# Mutating a minibinder against an alphaproteobacterial transcription regulator

The target is a transcription regulator protein from Alphaproteobacteria, possibly a single domain of it.

Target sequence: MVNNNSIDASEKLLELTVGIVAAYVGNHVVPMTEIGCLIADVHSILKNTVSQTLNQITSDIEKSKPAVPIRKSIEDGFLVCLEDGMKFKSLKRHLMTYHNMTPEEYRLKWGLPSDYPMVSKDYANARSKLAKDMGLGKNRKKNQVS

Starting binder sequence: NNFSSPEEMARAFGKMFEEYYKLFPDYPDLILDLLERDVRRNYSERYRRAFRRLRRRIERLLQ

Predicted structure:
Amino acid sequence: MVNNNSIDASEKLLELTVGIVAAYVGNHVVPMTEIGCLIADVHSILKNTVSQTLNQITSDIEKSKPAVPIRKSIEDGFLVCLEDGMKFKSLKRHLMTYHNMTPEEYRLKWGLPSDYPMVSKDYANARSKLAKDMGLGKNRKKNQVS
Amino acid sequence: NNFSSPEEMARAFGKMFEEYYKLFPDYPDLILDLLERDVRRNYSERYRRAFRRLRRRIERLLQ
């Protein structure tokens, strides 16, 4: 499928570069031998700048909108990742593996409190109950016999 | 404007067409339209006539 946005982008870039270069040449002394370099420079700068600006604006907009409302991201059985809307019992590994961010960076990005959970309530309770049932964390003694 | 003659302007605009056509080979008519629009806005009738002569020459070469 041919994308009309690609054709429109080329036409707009052309329109911008002609507008800038023609105005510059009409208002400044530009030797004939430098016109080609001027056009190439303006074209290259605008092509790179427009691409970078559009990517940054799009990325910033996406980062400023969570995938779900923050107060709906915490449920008893799972957490909803604000980056992609996916559900997890533990969020830390997902953030570090797929979004390249630490829990602290995630909390900072979305304005979350420092105690915002990285595991669901049910998962935390099951893990705590398992540790208590094994009796290891509270009653463990130094019983190493040398 | 900074050109000393309409012919000097026509040579500069011809060079501009050549370089734009290298970058945008699918849009020769758009390049010419944009250049002519700039000439209409910013130059007197002597310069406009010189550009129209340039444009006719370019269009024949592109046939």

Nothing here has been measured: every structure and every effect on binding is a model's prediction.

## Round 1

Q: Is predicted binding preserved, improved or reduced when the binder takes F to Y at position 13 and D to E at position 38?

A: Improved. In the binder's first helix, F13 has no steady target contact, while Y13 grazes the target's A22. In the second helix, E38 rests on A22 as D38 did, and the binder's N2 gains a hydrogen bond to the backbone of target G26. Slightly longer side chains may reach A22 more comfortably, but neither mutation can be credited alone. This design becomes the template.

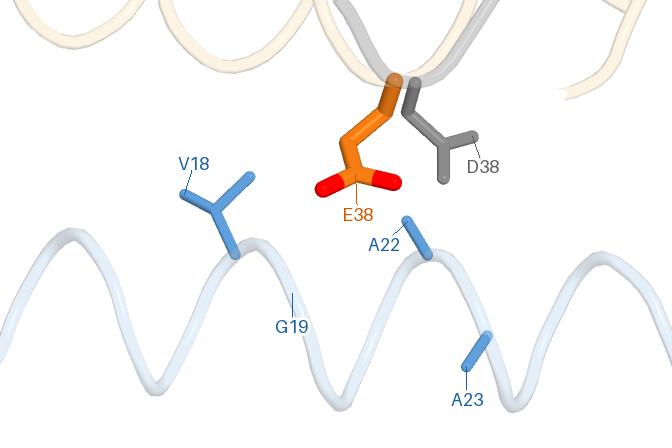
D to E at position 38 beside target V18, G19, A22 and A23, with the old side chain gray, the new one orange and target residues blue. Each close-up shows one of several predicted models, with close polar atoms joined by dashes; a bond that most other predictions lack is treated as absent in the text.

## Round 2

Q: Does the binder tolerate M to F at position 16 and L to Y at position 34 without losing predicted affinity?

A: No, much of it is lost. In the template, M16 in the first helix lies against target V25 and I39, and L34 in the second against target L14, E15 and V18. The variant cannot be placed reliably. One or both rigid rings may be too bulky for these sites. The template stands.

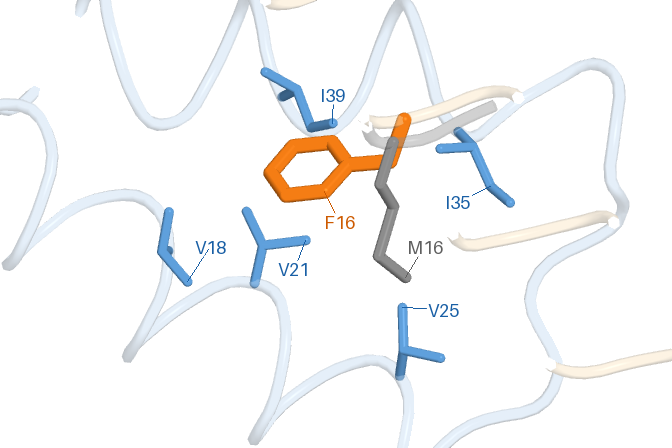
M to F at position 16, laid onto the template's pose, with target V18, V21, V25, I35 and I39.

## Round 3

Q: Does L to R at position 34 leave the binder better or worse than the template in predicted binding?

A: Much worse. R34 keeps target E15 and V18 but trades L14 for G19, and the binder shifts on the target. Although E15 offers an opposite charge, no salt bridge forms with R34. A compact hydrophobic side chain probably suits the L14 and V18 surface better, and L34 stays.

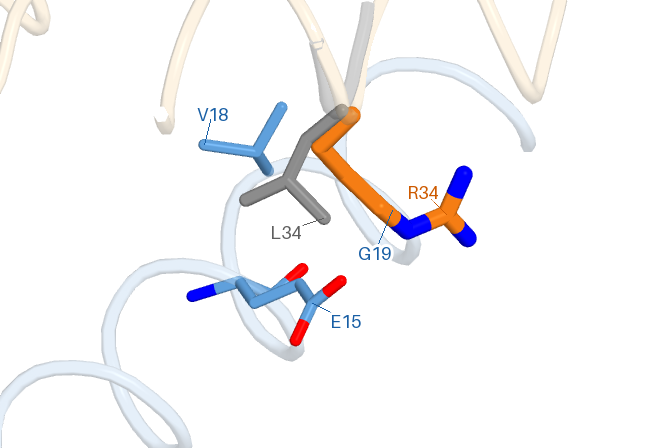
L to R at position 34, with the old binder laid onto the new pose, near target E15, V18 and G19.

## Round 4

Q: Is modelled binding preserved, improved or reduced following M to I at position 16?

A: Reduced. I16 retains target V25 and I39 and adds V21, while the hydrogen bonds from binder N2 to the target backbone rearrange. The extra contact does not account for a loss; perhaps flexible methionine fits this hydrophobic patch better than a stiffer, branched side chain. M16 is kept.

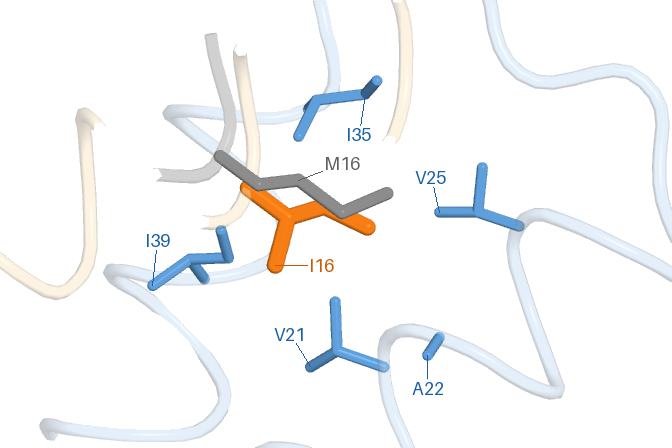
M to I at position 16 among target V21, A22, V25, I35 and I39.

## Round 5

Q: Is L to F at position 23 tolerated without loss of computed affinity?

A: No, it falls sharply. L23, in the binder's first helix, sits against target H43, and with F23 no dependable binding arrangement emerges. An aromatic ring can stack on histidine, but this site may lack the room. The template keeps L23.

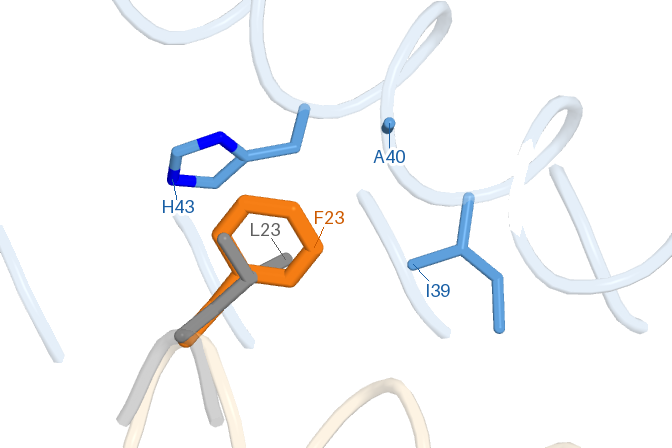
L to F at position 23 near target I39, A40 and H43.

## Round 6

Q: Is the binder expected to bind better or worse than the template with K to V at position 15?

A: Neither; binding looks about equal. From the first helix, K15 and V15 both contact target M32 and I35. This suggests that lysine serves here through its hydrocarbon stem and that its positive charge is dispensable. With no gain, K15 remains.

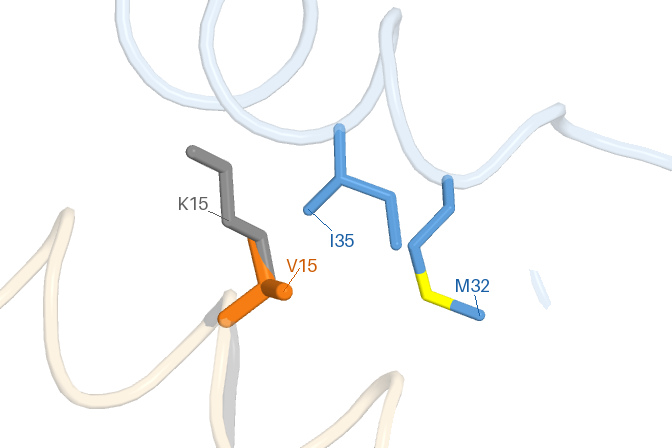
K to V at position 15 beside target M32 and I35.

## Round 7

Q: Is predicted binding preserved, improved or reduced following L to T at position 23 and L to K at position 34?

A: Greatly reduced. The template's leucines cover target H43 and the L14, E15 and V18 patch, respectively, and the variant finds no convincing pose. Lysine may repeat arginine's mismatch at position 34, so the effect of the smaller, polar threonine is unknown. Both leucines stay.

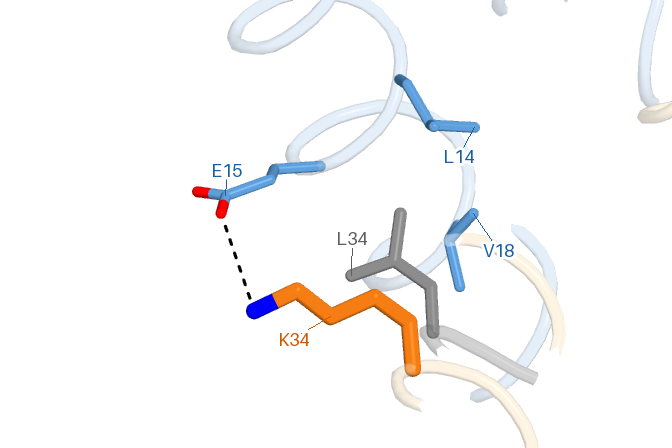
L to K at position 34 with target L14, E15 and V18.

## Round 8

Q: Can the binder take K to E at position 15 without losing modelled affinity?

A: No, the loss is large. E15 on the binder only brushes target M32 and gives up I35, and binder N2 loses a hydrogen bond to the backbone of target G26. Since valine is tolerated, the likely problem is a carboxylate beside hydrophobic residues, more than the missing positive charge. The template is unchanged.

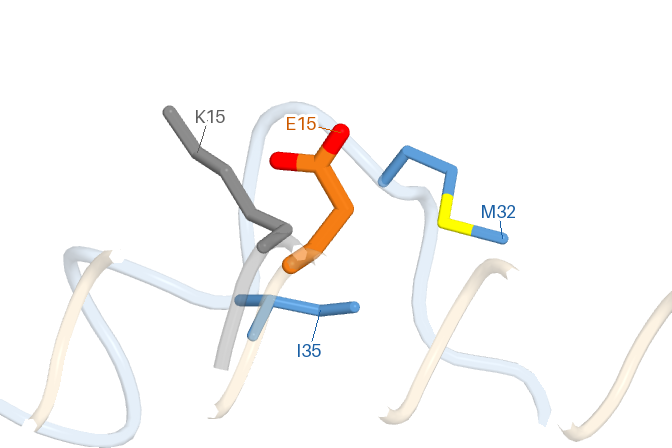
K to E at position 15 near target M32 and I35.

## Round 9

Q: With F to K at position 3 and E to D at position 38, is computed binding better or worse than the template's?

A: Far worse. F3, in the binder's opening loop, leans on target V25, whereas K3 holds no steady contact. Neighboring N2 loses hydrogen bonds to the backbone of target V25, G26 and H28, and the shorter D38 hardly reaches target A22. The phenyl ring may anchor the loop, though the two mutations cannot be separated. Neither is kept.

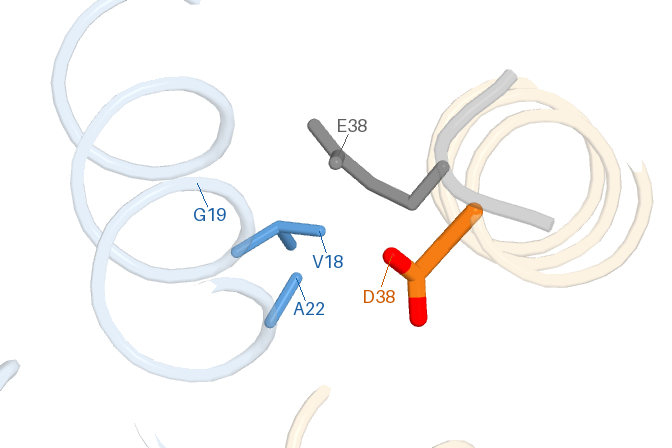
E to D at position 38 near target V18, G19 and A22.

## Round 10

Q: Is predicted binding preserved, improved or reduced following Y to F at position 20?

A: Improved. Y20, in the first helix, is surrounded by target L14, T17, V18 and I39 and hydrogen-bonds to the T17 backbone. F20 gives up that bond, keeps all four neighbors and adds V21, while binder M16 gains target A22. This largely nonpolar pocket seems to prefer a plain ring to a buried hydroxyl. The variant becomes the template.

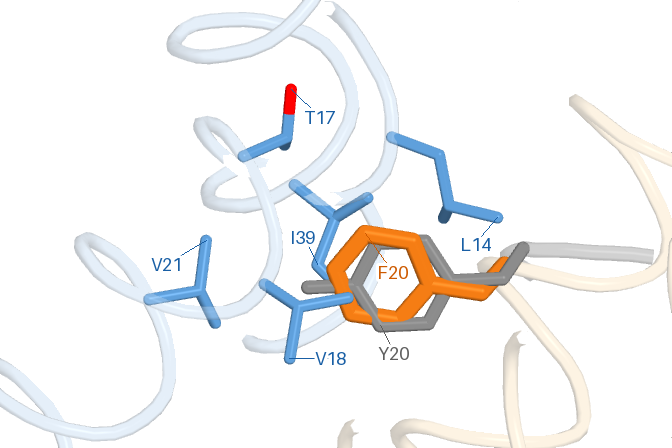
Y to F at position 20 among target L14, T17, V18, V21 and I39.

## Round 11

Q: Are M to G at position 16 and F to W at position 24 tolerated without loss of expected affinity?

A: No, it drops steeply. M16 covers target A22 and I39, but G16 merely skims I35 and I39. In the loop between the binder's helices, W24 keeps F24's contacts with target L13, L14 and H43, adds T17 and hydrogen-bonds to S10. Nearby, binder Y27 loses target S10 and L14. Glycine may leave a cavity and loosen the helix, or tryptophan may crowd Y27. The template stands.

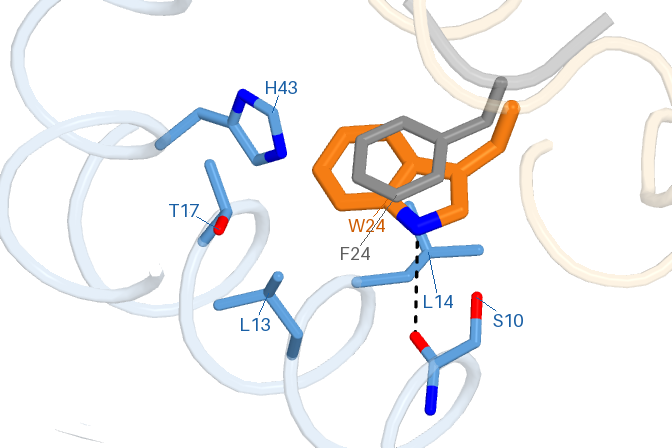
F to W at position 24 with target S10, L13, L14, T17 and H43.

## Round 12

Q: Do E to Q at position 19 and L to H at position 30 make predicted binding better or worse than the template's?

A: Much worse. In the first helix, Q19 meets target G36 and I39 just as E19 does. In the second, L30 contacts target E11 and L14, while H30 swaps E11 for E15, and the salt bridge from binder R37 to target E15 disappears. Histidine may disturb that pairing, although glutamine is not cleared. Both mutations are dropped.

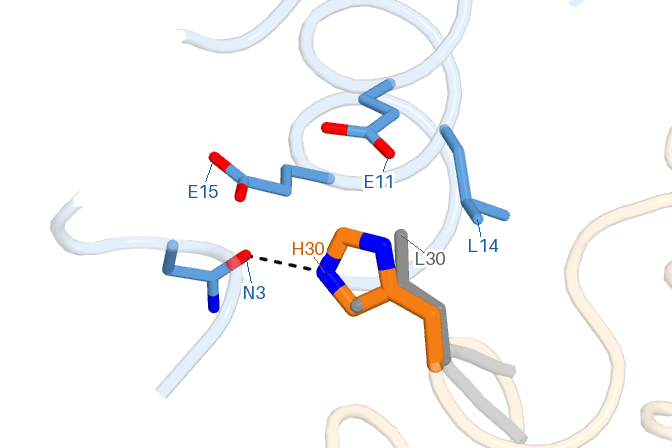
L to H at position 30 near target N3, E11, L14 and E15.

## Round 13

Q: Is modelled binding preserved, improved or reduced following K to L at position 15 and E to T at position 19?

A: Reduced. L15 loses target I35 and only grazes M32, and the shorter T19 keeps target I39 but loses G36. Thinner coverage of this target helix could explain the decline, with either mutation responsible. Being hydrophobic apparently does not guarantee contact at position 15. K15 and E19 remain.

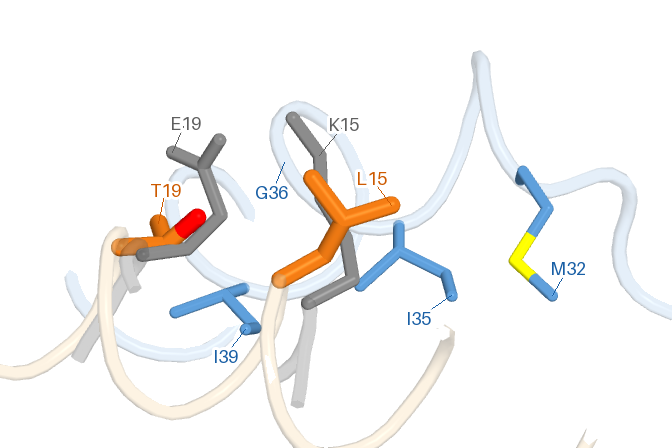
K to L at position 15 and E to T at position 19, with target M32, I35, G36 and I39.

## Round 14

Q: Does the binder tolerate N to Q at position 1 and F to Y at position 24 without losing predicted affinity?

A: Yes, it is about unchanged. At the binder's tip, either residue makes only glancing contact with target G26. Y24 keeps target L14 and H43, trades L13 for S10 and hydrogen-bonds to H43, while binder Y27 loses S10. The gains and losses may cancel, and the template is retained.

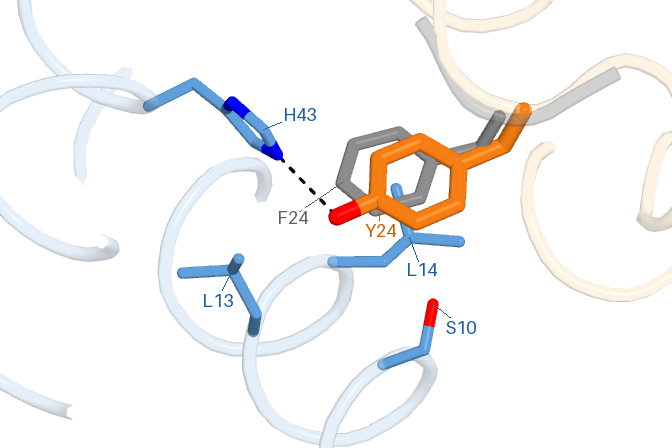
F to Y at position 24 beside target S10, L13, L14 and H43.

## Round 15

Q: Is the binder expected to bind better or worse than the template with F to Y at position 24 and L to E at position 30?

A: Far worse. The binder moves on the target, neither new residue holds a steady contact, and binder F20 loses target L14. Because tyrosine at position 24 is tolerated in round 14, glutamate is the likelier cause: it would put a negative charge beside the target's acidic E11 and hydrophobic L14. Neither mutation is carried forward.

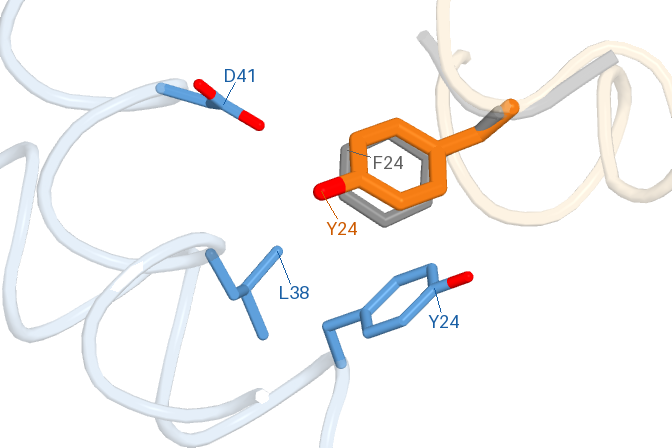
F to Y at binder position 24, with the old binder laid onto the new pose and the target's Y24, L38 and D41 drawn.

## Round 16

Q: Is computed binding preserved, improved or reduced following I to R at position 31?

A: Greatly reduced. Like I31, R31 in the second helix touches target L14, and it adds a salt bridge with target E11. However, binder F20 loses target V21 and binder E19 loses target I39. The charge pair seemingly cannot make up for disturbed hydrophobic packing, so I31 stays.

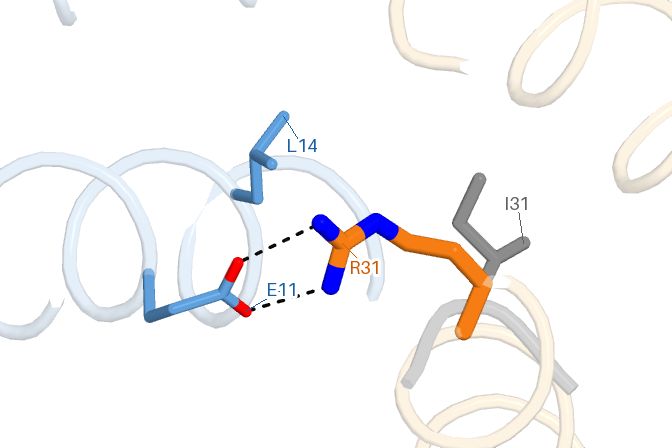
I to R at position 31 with target E11 and L14.

## The resulting design

The best design overall comes from round 10 and carries F to Y at position 13, Y to F at position 20 and D to E at position 38. Its interface is modelled with confidence, and it is predicted to bind far better than the starting binder.

Final sequence: NNFSSPEEMARAYGKMFEEFYKLFPDYPDLILDLLEREVRRNYSERYRRAFRRLRRRIERLLQ

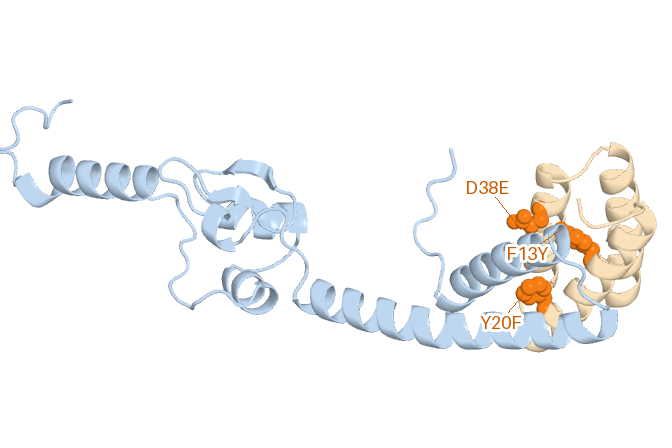
The whole final complex, with the target pale blue, the binder pale orange and side chains that differ from the start as orange spheres.

## What the target wants from a binder

The predictions favor a closely fitted hydrophobic face over the target's L14, V18, V21 and I39. On the binder, that means phenylalanine at position 20, flexible methionine at 16, and compact aliphatic residues at 30, 31 and 34. Beside target H43, they favor leucine at binder position 23 and phenylalanine or tyrosine at 24. Lysine or valine serves at binder position 15, against target M32 and I35.

Around this core, the favored design keeps binder N2 bonded to the target backbone, F3 on target V25, E19 on target G36 and I39, Y27 on target D8, S10, E11 and L14, and R37 paired with target E15. Binder Y13 and E38 are favored as a pair near target A22.

The predictions argue against charge at binder positions 31 and 34, even with target glutamates nearby, and against glutamate at 15 and probably 30. They also disfavor phenylalanine at 23 and isoleucine at 16. An added salt bridge or hydrogen bond appears to be worth little here if it costs hydrophobic fit.